Engineer: The target is a NUDIX domain-containing protein from a Nocardioidaceae bacterium: MNTEILLTEMSTRTPMPGSWNLPGGGIDHGEHPRDAVVREVYEETGLRITPGPIIDVSSTHFTGMRHDGLVEDFHGLHVVYEATLLPESMGVTPQVLELDSSTERAEWILLSRARSLKLLAAAAHALASIK

The starting binder is a nanobody, numbered sequentially rather than by an antibody scheme: QVQLVEYGGGSVQAGGYLRLSCVASGSTFSINVMGWYRQAPGKERELVASILTNGNTYYADSVKGRFTISRDNAKNTVYLQMNSLKPEDTAVYYCAAFNEEAFDGAYWGQGTQVTVSS

Here is the predicted structure of the unmutated complex.
């Protein structure tokens, strides 16, 4: 079995540099989540995808203080999509396109090697669900 | 509401040590990334060390081998053991807590001053 997973390595702009996660990111104001995942995957990997079904939704809600002292009441929704590569991205080597990114690099990694990486929770969960 | 309070800052001579602690209070301690940042005068805040719930750690190159981060989940507390301190370590140290899924809900402490004199 030589199945690979697309992962992104966190840069020094994040709290956990050198850890690996699924590609993705935040939804811009007014942006549909399906459009956000297409945009974020492209920015982080240079690959073009068609989002498929939603496979998970999670919610995070907390109140906290930002570094500038502003207290905010934050509610985040996290949507995980299945996705298919568009034909033009078949065989294309991933490259981070966004400057000063939270992503250091993007790679296709054999599942057997991916399980030994320092994984963030979302990536670890995804790998555990693949047989 | 989660609050983070730093303890253990102070003044020490070069070569000395300090142990910082960060106590989380308020709602559940559900945030799975805890870290220490520092900011020296005229410089940007920089990540010093971080720790995941599962025990994975990160250290900035400037502190590797000298600083150790640890956490005690039963006490909702994260620690930074700082050994072999240098004048370059002088800064305000901030405890921070993040949701790892998006790194988007940072809680920050008020900061504690560390001063290392030569």
């Amino acid at each position: 079995m030589n199945t690979e997973i697309l992962l992104t390595e966190m840069s020094t702009r994040t709290p956990m540099p050198g850890s690996w996660n699924l590609p993705g990111g935040g939804i811009d104001h007014g942006e549909h989540p399906r459009d956000a995942v297409v945009r974020e995957v492209y920015e982080e990997t240079g690959l073009r995808i068609t989002p498929g079904p939603i496979i998970d939704v999670s919610s995070t809600h907390f109140t906290g203080m930002r570094h500038d002292g502003l207290v905010e009441d934050f509610h985040g929704l996290h949507v995980v999509y299945e996705a298919t590569l568009l034909p033009e991205s078949m065989g294309v080597t991933p490259q981070v396109l966004e400057l000063d990114s939270s992503t250091e690099r993007a790679e296709w990694i054999l599942l057997s090697r991916a399980r030994s990486l320092k994984l963030l929770a979302a990536a670890a969960h995804a790998l555990a669900s693949i047989k | 509401q989660v609050q983070l309070v730093e303890y253990g800052g102070g003044s020490v001579q070069a070569g000395g040590y300090l142990r910082l602690s960060c106590v989380a209070s308020g709602s559940t301690f559900s945030i799975n990334v805890m870290g220490w940042y520092r900011q020296a005068p005229g410089k940007e805040r920089e990540l010093v060390a971080s720790i995941l719930t599962n025990g994975n750690t990160y250290y900035a190159d400037s502190v590797k081998g000298r600083f150790t981060i640890s956490r005690d989940n039963a006490k909702n507390t994260v620690y930074l053991q700082m050994n072999s301190l240098k004048p370059e370590d002088t800064a305000v140290y901030y405890c921070a807590a993040f949701n790892e899924e998006a790194f988007d809900g940072a809680y920050w402490g008020q900061g504690t001053q560390v001063t290392v004199s030569s």

Where does it sit?

Analyst: The structures and binding outcomes here are all computed predictions, not measurements. The nanobody covers the target's T14 to P17 loop, a stretch from K118 to A121, and strands carrying F62 and F74. CDR3 reaches all three.

Engineer: The first candidate swaps E to D at position 100 in CDR3, where glutamate touches target L120 and hydrogen-bonds to the A121 backbone. Does that favour or disfavour predicted binding?

Analyst: It favours predicted binding and is kept. D100 lies against target H78, while binder E101 takes over the L120 and A121 contacts. The shorter acid may let its neighbour settle there.

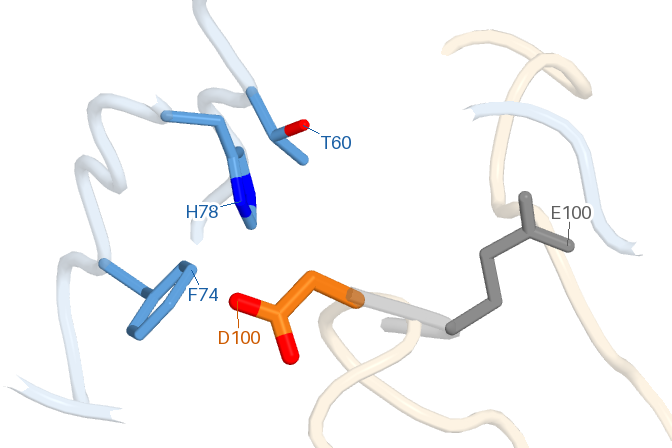
E to D at position 100 near target T60, F74 and H78, with the old side chain gray, the new orange and target residues blue. Here and below, any dashes link polar atoms that lie close in one sampled model; some don't hold up in repeat predictions, and the text doesn't count them.

Engineer: Binder N99 rests against target F62 and F74. Does N to Y at position 99 help or hurt?

Analyst: Neither, in the prediction, so N99 stays. Tyrosine meets the same rings, and binder D100 loses target H78. The extra aromatic surface apparently adds little.

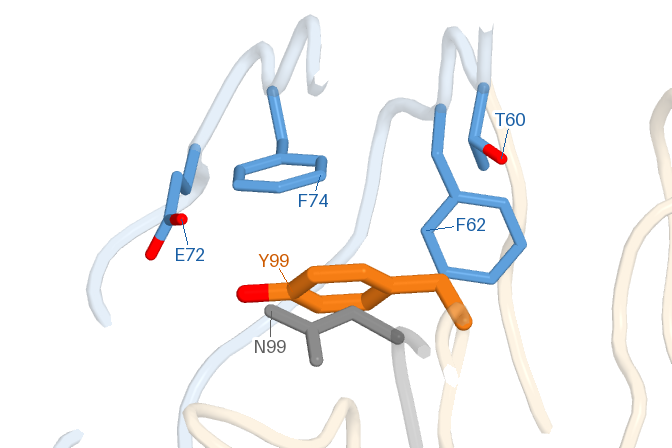
N to Y at position 99, beside target T60, F62, E72 and F74.

Engineer: Take Y to K at position 58 in CDR2 with D to H at position 100. The old residues touch target P17 and H78, respectively. Would one anticipate weaker predicted binding than for the best design so far?

Analyst: Yes, far weaker binding is predicted. No reliable placement emerges, so the new contacts are unknown. Losing a ring against proline could matter, as could losing the acid.

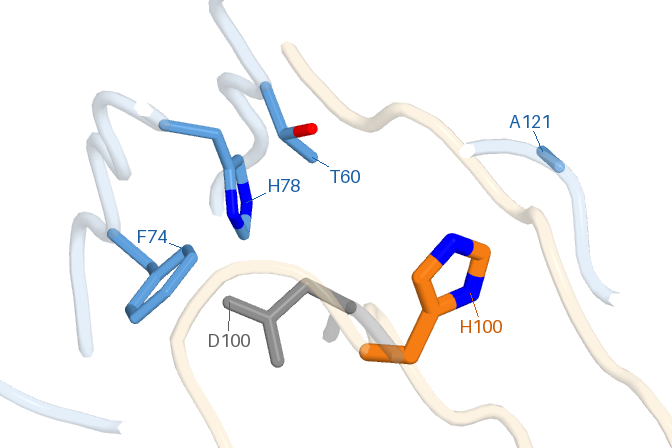
D to H at position 100, overlaid on the earlier pose near target T60, F74, H78 and A121.

Engineer: Binder F98 touches target P15, and binder F103 touches target T14, P15, M16 and L120. Is F to Y at both positions 98 and 103 an improvement?

Analyst: No, it's a predicted step backward. Both tyrosines keep P15, but Y103 loses its other partners. Hydroxyls may suit this largely nonpolar patch poorly, though either swap could be responsible.

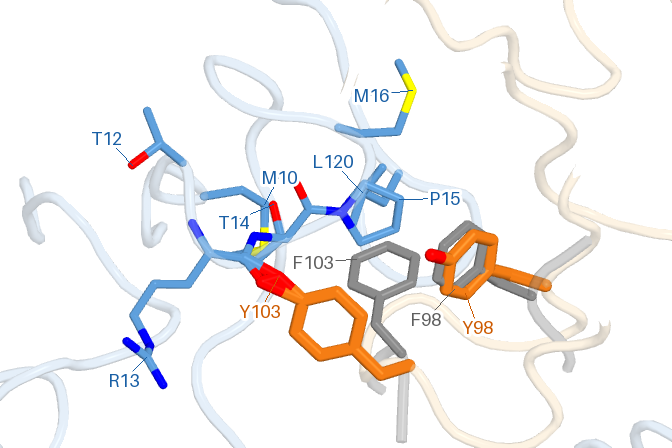
F to Y at positions 98 and 103, with target residues including T14, P15, M16 and L120.

Engineer: Comment on V to N at position 33 in CDR1 with Y to A at position 107 in CDR3. The valine touches target P15 and M16; the tyrosine spans target F62 and G64 to R66, and hydrogen-bonds to E72.

Analyst: The pair strongly disfavours modelled binding, leaving no trustworthy pose. It makes one nonpolar contact polar and removes a broadly engaged ring, either of which could be costly.

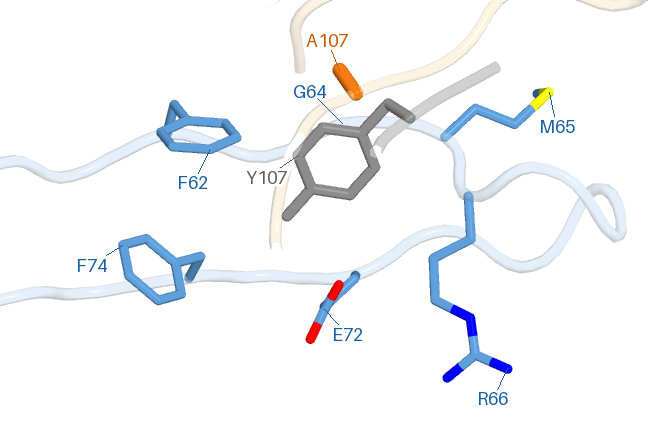
Y to A at position 107, near target F62, G64, M65, R66 and E72.

Engineer: Does V to L at position 33 with Y to F at position 58 help or hurt? Between them, the old residues cover target P15 to P17.

Analyst: Neither, as computed, so the pair is left out. L33 keeps target P15 and M16, while F58 keeps P17 and adds M16. Preserving the nonpolar character seems sufficient, even without tyrosine's hydroxyl.

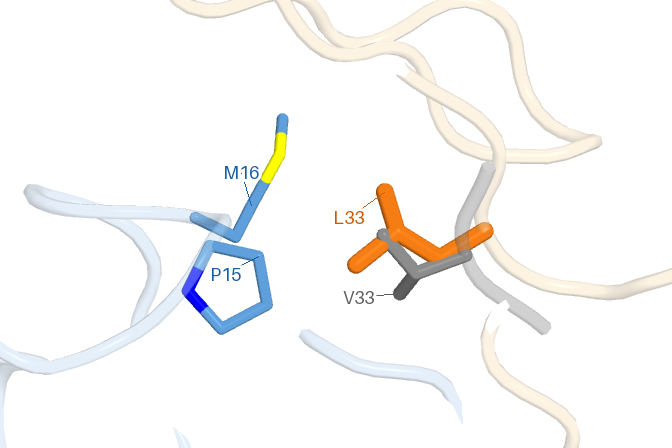
V to L at position 33, beside target P15 and M16.

Engineer: Is weaker binding predicted for F to I at position 98, where the ring leans on target P15?

Analyst: Yes, weaker binding is predicted. Isoleucine still reaches P15, but binder E101 loses packing against target L120 and A121. A flat ring may support CDR3 against the proline better than a branched chain.

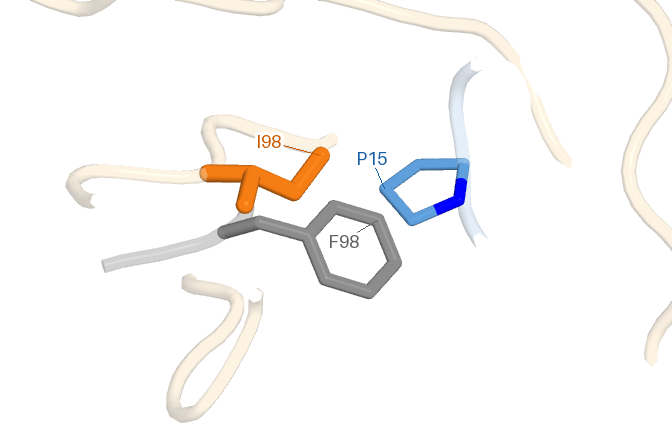
F to I at position 98, beside target P15.

Engineer: Is V to Y at position 33 with N to F at position 99 an improvement? The valine meets target P15 and M16, the asparagine F62 and F74.

Analyst: No, the prediction is a step backward. Y33 trades target P15 for L120, and F99 keeps only F62. One or both rings may be too bulky to preserve the fit.

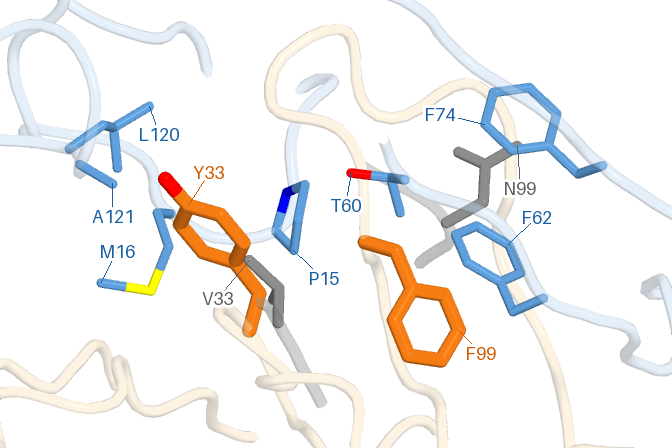
V to Y at position 33 and N to F at position 99, with target residues including P15, M16, F62, F74 and L120.

Engineer: In CDR2, N54 grazes target L119 and Y58 lies on target P17. Does N to M at position 54 with Y to L at position 58 favour modelled binding?

Analyst: It heavily disfavours predicted binding, and the placement becomes uncertain. Leucine may be a poor substitute for a ring against proline, but methionine's part cannot be separated.

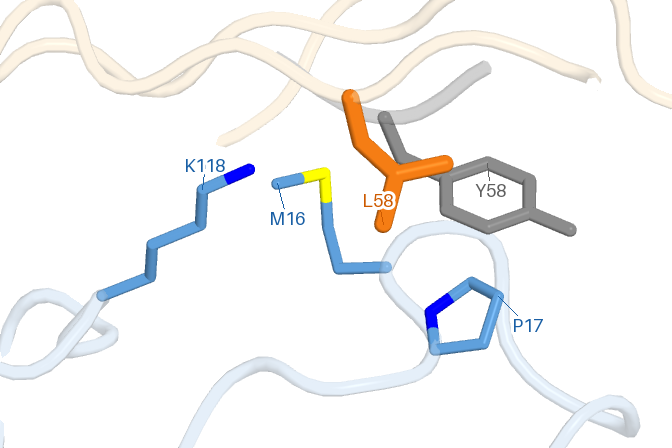
Y to L at position 58, near target M16, P17 and K118.

Engineer: Binder E101 contacts target L120 and hydrogen-bonds to the backbone of A121 and A122. Does E to G at position 101 help or hurt?

Analyst: It hurts in the prediction. Glycine makes no lasting contact, and binder D100 leaves target H78 to bond with A121. That probably falls short of replacing glutamate's bonds, and glycine may also loosen the loop.

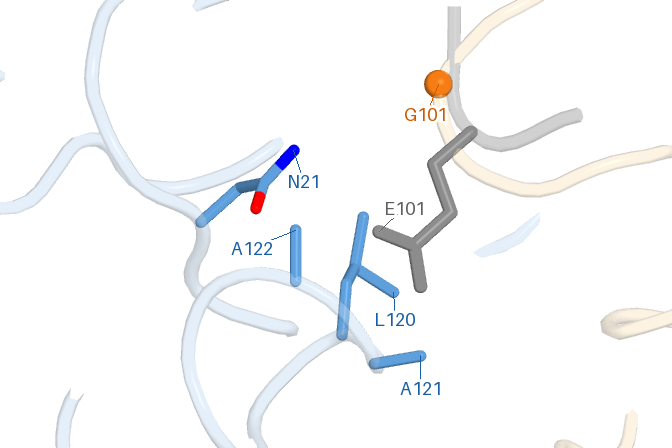
E to G at position 101, near target N21, L120, A121 and A122.

Engineer: Consider E to A at position 101, removing that same glutamate, with F to L at position 103, whose ring touches target T14 to M16 and L120. Would one anticipate weaker modelled binding?

Analyst: Yes, the modelled binding is weaker. A101 only brushes target H78, and L103 retains just T14 and P15. The lost hydrogen bonds, the reduced nonpolar coverage or both could explain it.

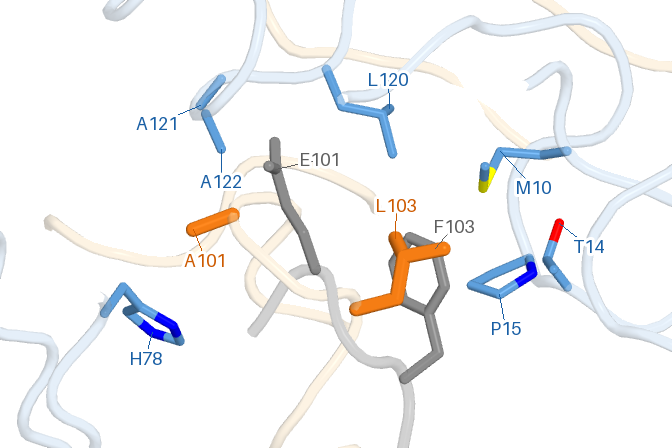
E to A at position 101 and F to L at position 103, with target residues including T14, P15, H78, L120 and A121.

Engineer: Is A to V at position 102 with G to L at position 105 an improvement on the best design so far? Neither old CDR3 residue touches the target consistently.

Analyst: Yes, a predicted improvement, and both are kept. Each now meets target F62 and F74, with L105 also reaching G64, R66 and E72. The pose shifts, bringing binder D100 against target L120 and into a hydrogen bond with the A121 backbone. Covering the two phenylalanines probably helps, though neither swap can take sole credit.

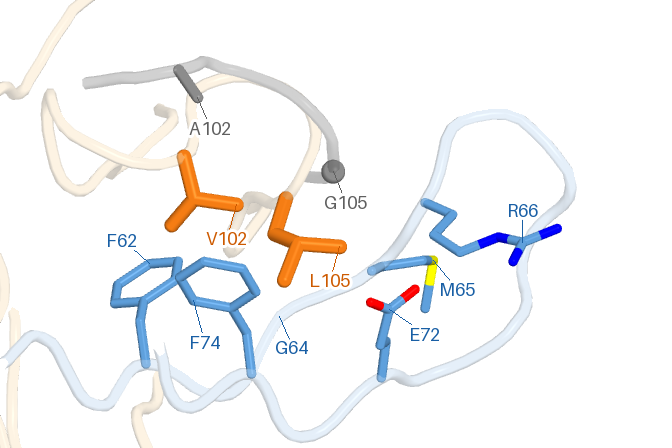
A to V at position 102 and G to L at position 105, near target F62, G64, R66, E72 and F74.

Engineer: In this new pose, binder N99 touches only target F62. Comment on N to Y at position 99 here.

Analyst: It now disfavours computed binding. Tyrosine keeps F62, but binder S30 loses its bond to the target H61 backbone, and binder D100 cedes target L120 and A121 to its neighbour E101. A ring tolerated earlier may be harder to accommodate now that F62 is more crowded.

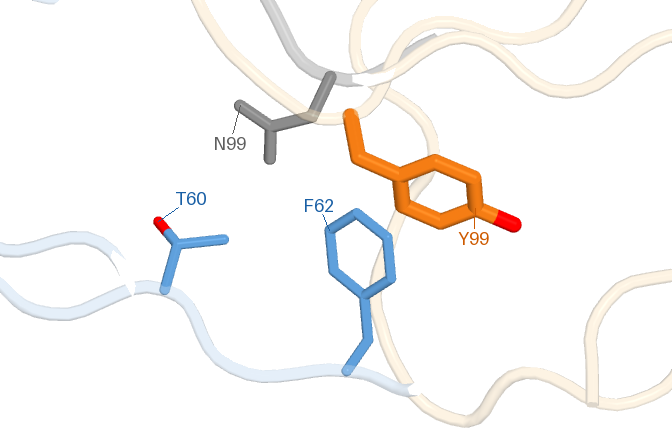
N to Y at position 99, beside target T60 and F62.

Engineer: N56 in CDR2 rests against target K118. Does N to H at position 56 help or hurt?

Analyst: Neither, as modelled, so asparagine stays. Histidine also meets K118 and seems to do the same job, while target M16 exchanges binder V33 and F103 for Y58.

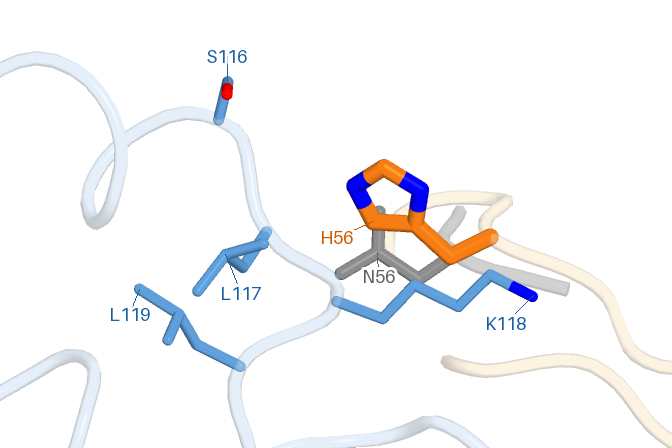
N to H at position 56, beside target S116 to L119.

Engineer: Binder Y58 touches target P17, and binder V102 target F62 and F74. Is weaker binding predicted for Y to V at position 58 with V to E at position 102?

Analyst: Yes, much weaker binding is predicted. V58 reaches target M16 and P17, while E102 keeps only F74. A charge probably sits badly on that aromatic patch, and losing the ring at 58 may add to the cost.

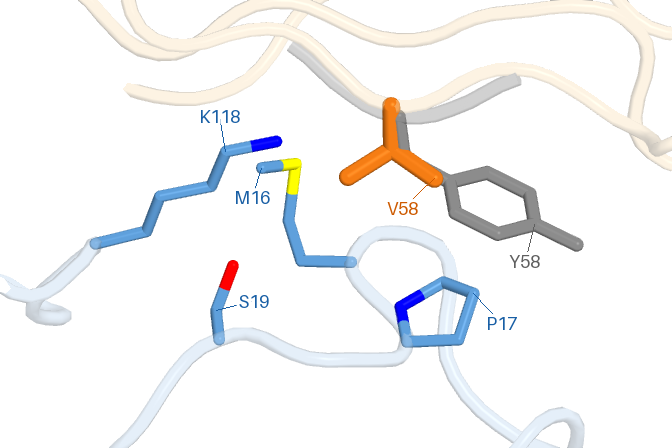
Y to V at position 58, near target M16, P17, S19 and K118.

Engineer: Is N to L at position 56 with L to T at position 105 an improvement? The asparagine touches target K118; the leucine spans target F62, G64, R66, E72 and F74.

Analyst: No, it's a computed step backward. L56 keeps K118, but T105 reaches only target F62, G64 and M65, and binder V102 loses F62. The smaller, more polar threonine is the likelier cause, though it isn't tested alone.

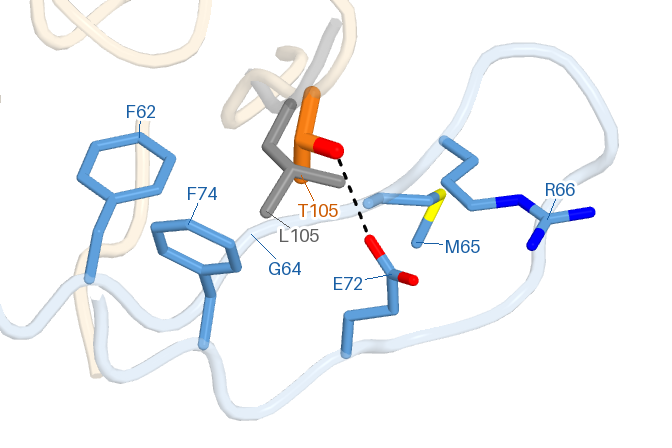
L to T at position 105, near target F62, G64, M65, R66, E72 and F74.

Engineer: Comment on N to H at position 56 with E to A at position 101. The asparagine meets target K118, and the glutamate now touches target T60 and hydrogen-bonds to H78.

Analyst: The pair favours predicted binding and is kept. H56 retains K118, A101 retains T60, and binder L52 gains target K118. Histidine alone is neutral, which points to alanine, by itself or together with histidine. With binder D100 now holding the target A121 backbone, the glutamate may be dispensable as it was not in the earlier pose. The contacts don't clearly explain the gain.

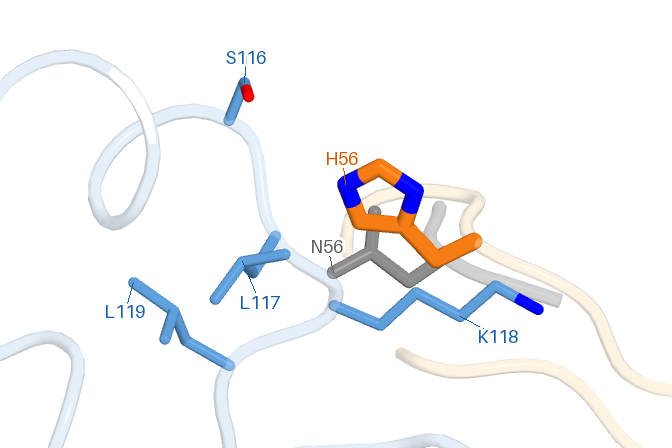
N to H at position 56 in the paired candidate, beside target S116 to L119.

Engineer: Which design is best overall?

Analyst: That candidate, predicted to bind far better than the start, with a confidently modelled interface. It carries H56, D100, A101, V102 and L105: QVQLVEYGGGSVQAGGYLRLSCVASGSTFSINVMGWYRQAPGKERELVASILTNGHTYYADSVKGRFTISRDNAKNTVYLQMNSLKPEDTAVYYCAAFNDAVFDLAYWGQGTQVTVSS

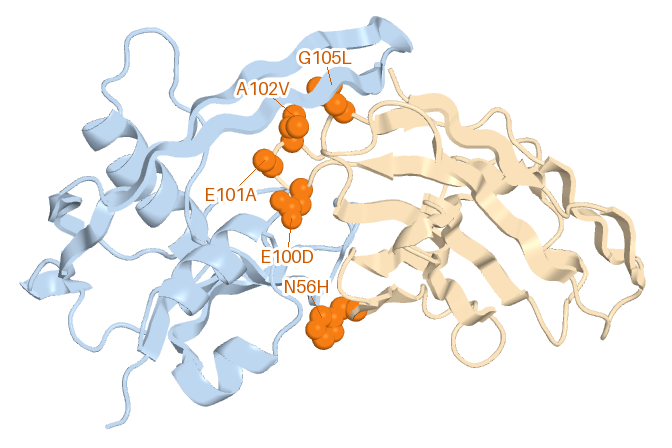
The final complex, with the target pale blue, the binder pale orange and side chains changed from the start as orange spheres.

Engineer: What does this target want from a binder?

Analyst: The predictions favour nonpolar cover on two patches. Target F62 and F74 suit aliphatic side chains at binder positions 102 and 105. The target's P15 to P17 loop suits phenylalanine at binder position 98, and probably phenylalanine at 103 and an aromatic ring at 58, although those two change only in paired swaps.

Hydrogen bonds surround these patches: binder S50, T57, D100, A106 and Y107 pair with target P15, K118, A121, M65 and T63, respectively. A short acid is favoured at 100, asparagine or histidine serves at 56, and alanine fits at 101 in the shifted pose.

The predictions argue against bulky rings at 99 and, on the evidence of paired swaps, against charged or polar residues at 102 and 105, straying from valine or leucine at 33, and removing the rings at 58 or 107.